# Substitutions in a helical minibinder against bacterial archease

The starting design is a 75-residue minibinder built around two helices, and its target is a bacterial archease. The model cannot place it on the target with confidence, so at the outset there is no interface to describe. Every structure and binding outcome here is a computed prediction, with nothing measured.

Target sequence: MSGKGFEILEHPADIGFRAFGQTREELFENAAAALFYLTCGMSAVEERESREIAATGKDEETLLYGWLAELLAVAETEHLVFRRVDVTALGAESVRGTAYGEAYDAARHEMGTNIKAITFHQMKVEETAEGWSARVFVDV

Starting design: VSREELAERLHEVQALYHEALDQERDVRREIEAGGGRASPEQERRLRELRRAAERYKRQMDRVLDQLAELYAAAQ

Each candidate carries substitutions in the binder and is compared with the incumbent, the best design up to that point.

## L10I

L10I, in helix 1, makes the design less likely to bind, by the model. Neither version settles on the target, so contacts cannot explain the difference. Isoleucine branches at the β-carbon and generally suits a helix less well than leucine, which may contribute. L10 stays.

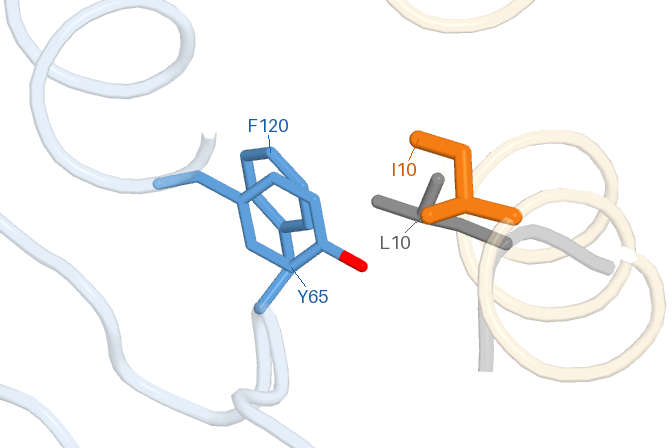
L10I near target Y65 and F120, with the old side chain in gray, the new one in orange and target residues in blue. Here and below, any dashes link polar atoms that lie close in one sampled model; the text goes by what most predictions agree on, which may be fewer bonds.

## E4D and D22G

Together, E4D and D22G are predicted to be advantageous, and this candidate becomes the incumbent. The binder now takes up a defined position, with both changed helix 1 residues at the fringe: D4 grazes target H121 and G22 grazes target E76. Removing a carboxylate near E76 could relieve repulsion, but this candidate cannot separate the two substitutions.

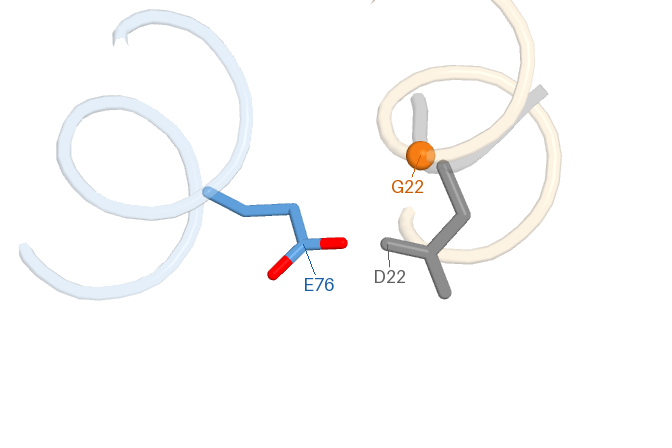
D22G beside target E76.

## H11F

H11F is predicted to be severely damaging. H11, in helix 1, lies against target D139 and hydrogen-bonds to it, whereas with phenylalanine the model can no longer place the binder reliably. A phenyl ring offers no polar group to a carboxylate, so the missing hydrogen bond is a likely cause. The incumbent keeps H11.

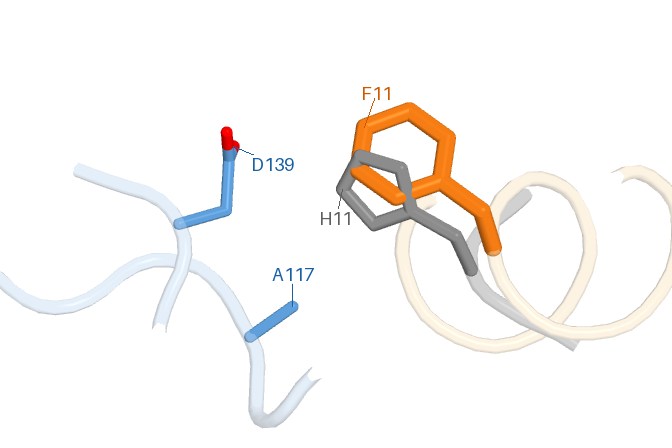
H11F with target A117 and D139.

## H18Y and L64S

With H18Y and L64S, the candidate is far less likely to bind, by the model, and is dropped. In the incumbent, H18 on helix 1 rests against target L72 and A73 and hydrogen-bonds to the backbone of target K116, while L64 on helix 2 covers target T62 and Y65. The candidate has no dependable placement. Tyrosine may be too large at one site, or serine too small and polar at the other; either or both could be responsible.

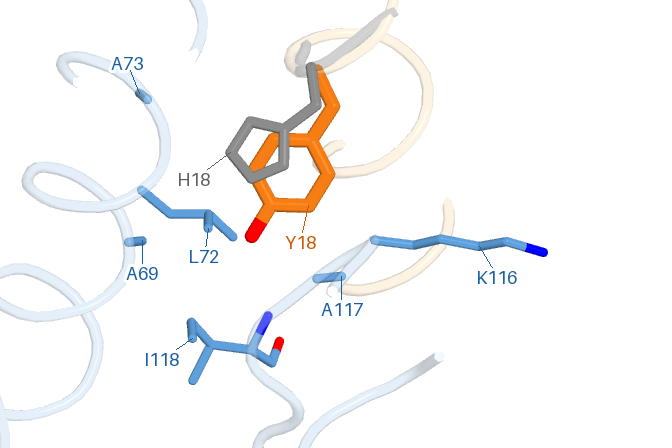
H18Y laid onto the earlier design's pose, among target A69, L72, A73, K116, A117 and I118.

## R25M

The model predicts heavy damage from R25M. Farther along helix 1, R25 forms a salt bridge with target E76 and lies against target H79. Methionine keeps a long, flexible side chain but has no charge, and the binder's position becomes uncertain. I infer that length alone is insufficient beside this glutamate. R25 is retained.

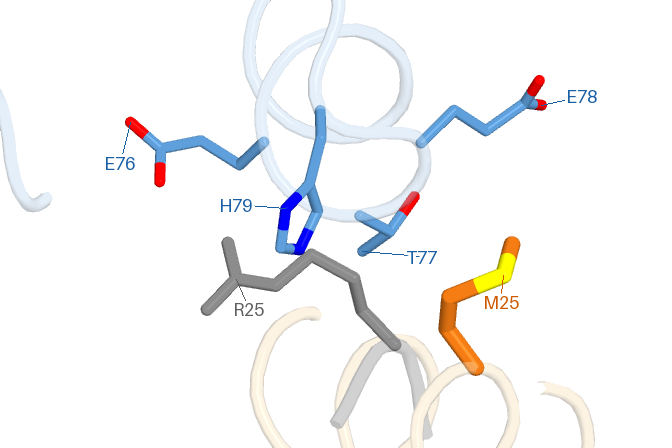
R25M alongside target E76, T77, E78 and H79.

## D4E and A7G

D4E and A7G are predicted to be tolerated, with no real change, so the incumbent stands. Restoring glutamate at position 4 removes a faint contact with target H121. Glycine at position 7 gives up alanine's packing against H121 and only brushes target F120. Elsewhere, binder R28 gains a hydrogen bond to the backbone of target T77. The H121 contacts look dispensable, although opposing effects could be cancelling.

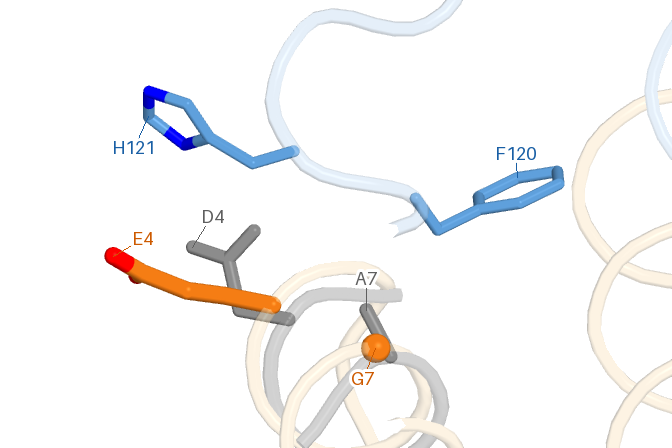
A7G and D4E near target F120 and H121.

## L67K

L67K leaves the design much less likely to bind, by the model. L67, in helix 2, sits against the ring of target F120, and the lysine version finds no convincing position on the target. A branched hydrocarbon suits that aromatic surface, while lysine would probably bring a charge where it is hard to solvate. Leucine stays.

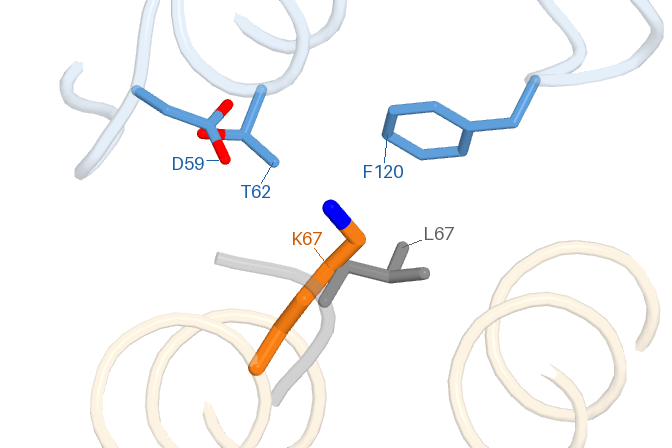
L67K with target D59, T62 and F120.

## A15L

A15L is predicted to be strongly advantageous and is carried forward. Alanine at this helix 1 position makes no lasting contact, but leucine reaches target K116, whose side chain offers a stretch of hydrocarbon beneath its charged tip. Farther along, binder R25 and R28 gain hydrogen bonds to the backbone of target E76 and T77, respectively, and R25 also comes to rest against T77. The added bulk plausibly fills a gap and steadies the whole helix.

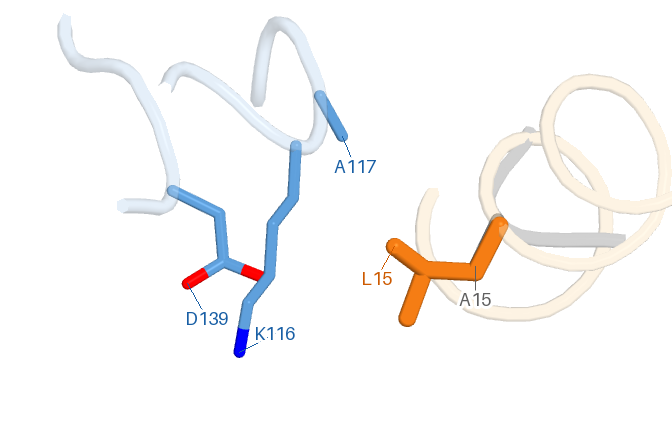
A15L with target K116, A117 and D139.

## Q14I

For Q14I, the prediction is severe damage. Q14, on helix 1, lies over target A117 and hydrogen-bonds to both target Y65 and the backbone of target I118, linking a helix and a strand of archease. Isoleucine can make neither bond, and the model loses confidence in the placement. Despite its hydrophobic neighbours, this site appears to need a polar group, and Q14 remains.

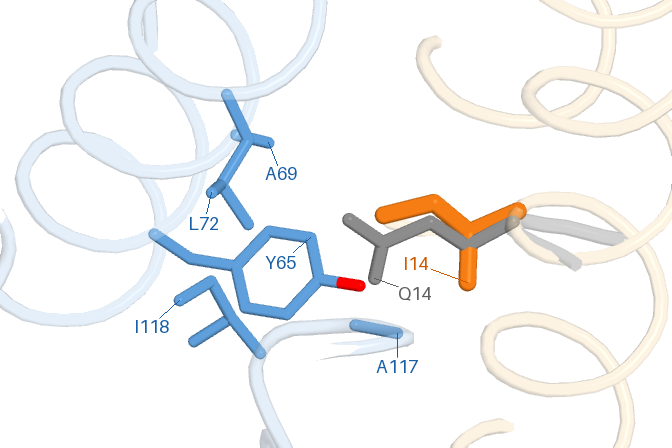
Q14I among target Y65, A69, L72, A117 and I118.

## H18K

By the model, H18K is less likely to bind than the incumbent. Histidine touches target L72 and hydrogen-bonds to the backbone of target K116. Lysine instead forms a salt bridge with target E76, bonds to the backbone of target I115 and leans on K116. That looks like a fair exchange locally, but binder R3 loses its salt bridge with target E61, and binder R29 its hydrogen bond to target H79. Perhaps the compact histidine seats the helix better, and it is kept.

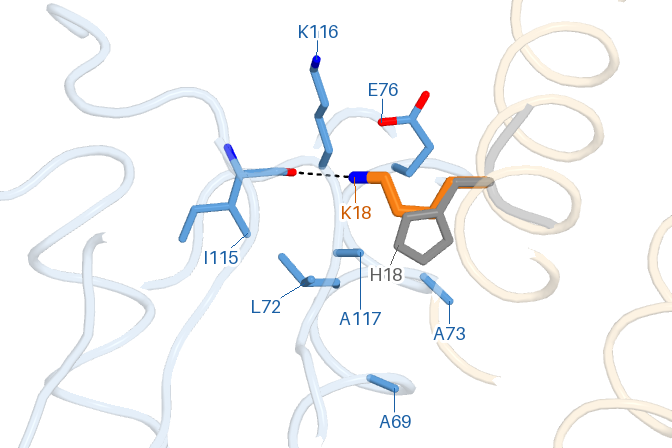
H18K surrounded by target A69, L72, A73, E76, I115, K116 and A117.

## H11R

H11R is predicted to be highly damaging and is set aside. Arginine could in principle pair with target D139, yet histidine's hydrogen bond and packing there give way to an unresolved complex. Since phenylalanine also fares badly, neither a ring nor a hydrogen-bond donor seems sufficient alone. The site probably needs a donor with histidine's short reach and shape.

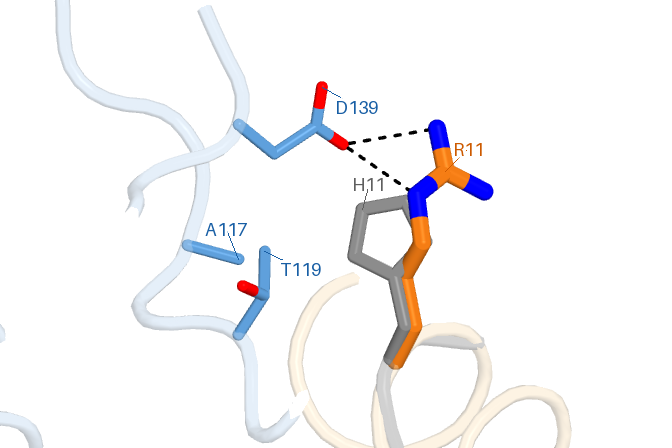
H11R with target A117, T119 and D139.

## M60F

The M60F candidate is far less likely to bind, by the model. M60, in helix 2, makes only a glancing contact with target Y65, yet with phenylalanine the binder has no reliable placement. So light a contact does not explain the size of the loss. A rigid ring might crowd Y65 or disturb the binder's own helix packing. M60 stays.

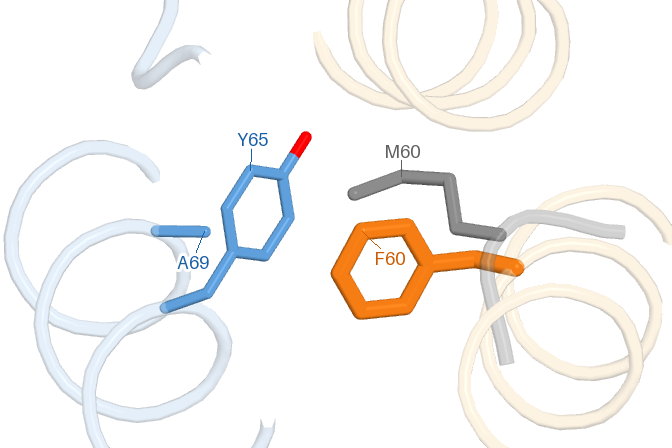
M60F near target Y65 and A69.

## Y17R

Y17R is predicted to be advantageous, giving a new incumbent. Tyrosine on helix 1 rests against target A73, whereas arginine forms a salt bridge with target E70. Binder H18 shifts its packing from target L72 to E76 and K116, and binder R3 loses its links to target E61 and the M123 backbone. The design gains despite those losses, which suggests that a positive charge suits this acidic target helix better than an aromatic ring does.

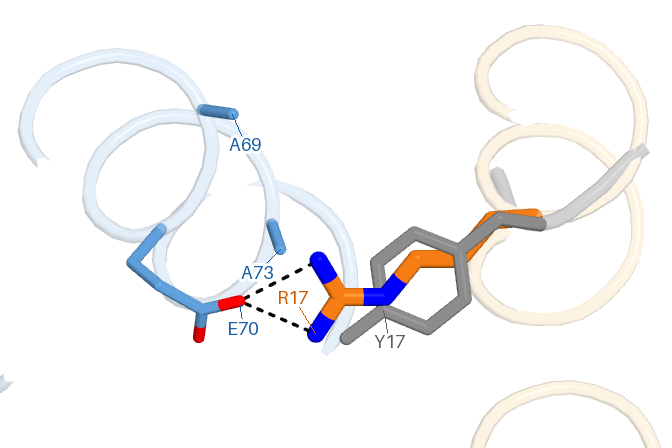
Y17R with target A69, E70 and A73.

## R25H

With R25H, the design is less likely to bind, by the model, and arginine stays. R25 pairs with target E76 and lies across target T77 and H79; the shorter, mostly neutral histidine keeps only the H79 contact. Taken with the methionine result, this points to a need for both reach and positive charge.

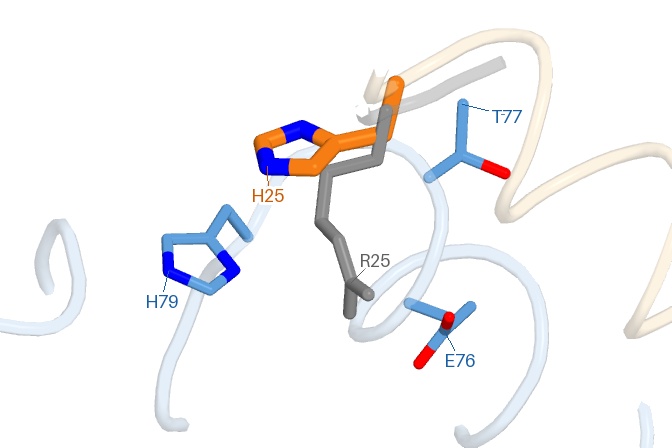
R25H beside target E76, T77 and H79.

## L10W

The model finds L10W severely damaging to predicted binding. Leucine nestles against target Y65 and F120. Tryptophan keeps both and adds target A69 and I118, and binder A7 also meets F120. However, binder Q14 loses its hydrogen bond to Y65, binder L64 loses its packing on the same tyrosine, and binder R3 leaves F120. The large ring seems to win its contacts by displacing its neighbours. Leucine, which also outperforms isoleucine, is retained.

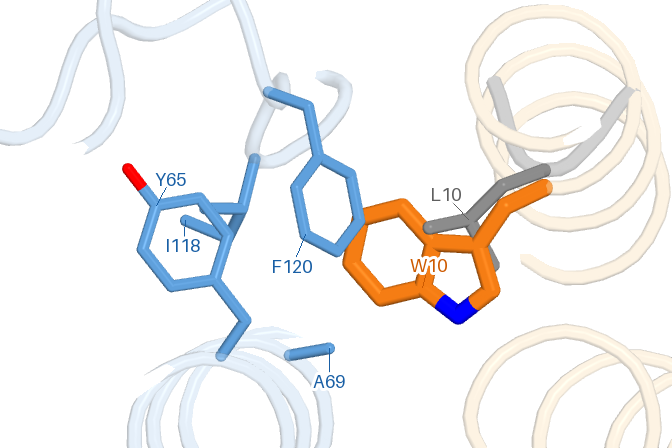
L10W among target Y65, A69, I118 and F120.

## A68Y

A68Y is predicted to be tolerated, performing about as well as the incumbent, and is not adopted. Alanine on helix 2 touches target K58, and tyrosine extends that contact to D59 in the same loop. Binder R3 regains its links to target E61 and the M123 backbone, and binder A7 meets target F120. The added contacts do not explain the flat result, though this edge evidently has room for a ring.

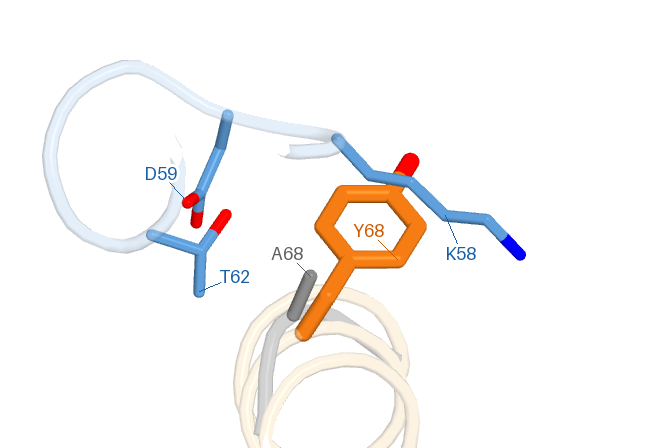
A68Y with target K58, D59 and T62.

## Y71K

Y71K makes the design more likely to bind, by the model, and becomes the incumbent. Near the end of helix 2, tyrosine only skims target D59, while lysine forms a salt bridge with target E61. Binder R3 also gains hydrogen bonds to the backbone of target F120 and M123. As at position 17, the likely benefit is a flexible cation reaching a glutamate that tyrosine leaves unengaged.

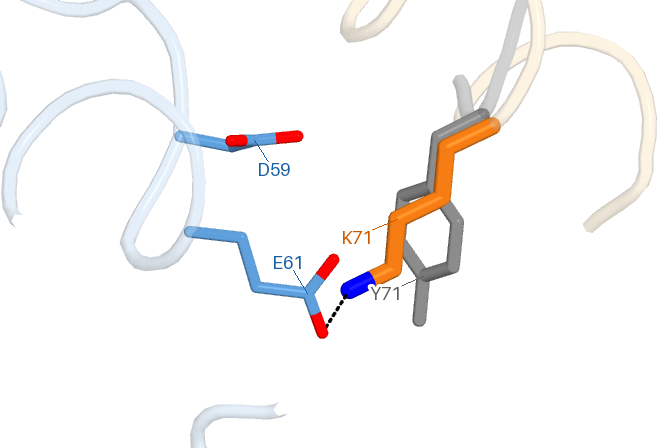
Y71K near target D59 and E61.

## E8D

Predicted binding is essentially unchanged by E8D. Glutamate on helix 1 has no persistent partner on the target, whereas aspartate hydrogen-bonds to target H121. Binder R3 adds a bond to that residue's backbone, and binder A7 settles against it. This fits the earlier hint that contacts with H121 contribute little. The incumbent keeps E8.

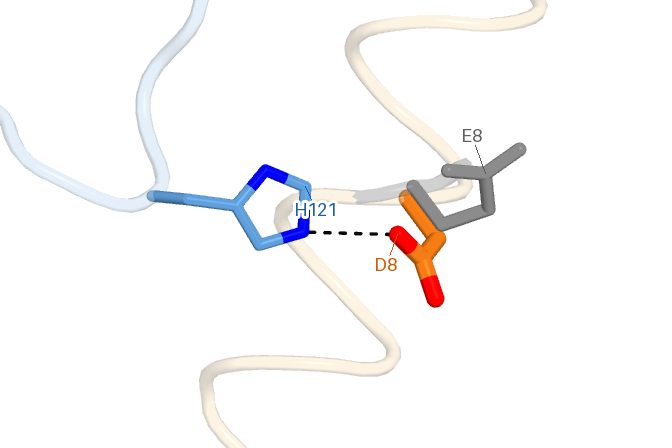
E8D beside target H121.

## The final design

The best design overall is the Y71K candidate, which carries E4D, A15L, Y17R, D22G and Y71K. By the model, it is far more likely to bind than the starting design, and its interface is predicted with confidence.

Final sequence: VSRDELAERLHEVQLLRHEALGQERDVRREIEAGGGRASPEQERRLRELRRAAERYKRQMDRVLDQLAELKAAAQ

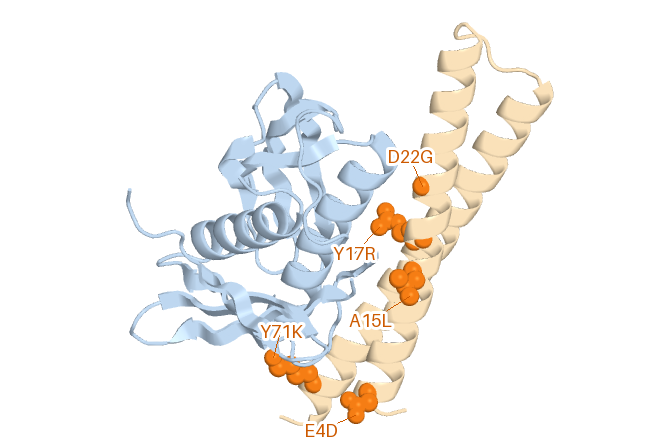
The whole final complex, with the target in pale blue, the binder in pale orange and the side chains that differ from the start as orange spheres.

## What this target wants from a binder

The predictions favor a long helix lying along the target's E61–E78 helical stretch and the strand around A117, supported by a second helix. Hydrophobic contact is best supplied by medium-sized side chains: binder L10 against target Y65 and F120, L67 against F120, and L15 against K116. Binder L64 covers target T62 and Y65 and L21 covers A73 and T77, although neither is tested alone.

Among these, the model prefers closely fitted polar groups: binder H11 at target D139, Q14 between Y65 and the I118 backbone, and H18 beside E76 and K116. Around them it favors long cations facing the target's glutamates, with binder R17 at E70, R25 at E76 and K71 at E61. Binder R3, R28 and R29 add hydrogen bonds toward the two ends of the interface.

The predictions argue against larger rings at binder positions 10 and 60, isoleucine at 10 or 14, replacing H11, lysine at 18 or 67, and losing the charge at 25. Extra contacts around target H121 or the K58–D59 loop bring no predicted gain. A new contact appears most useful when it fills a gap or meets an unpaired charge while leaving the central hydrogen bonds and packing in place.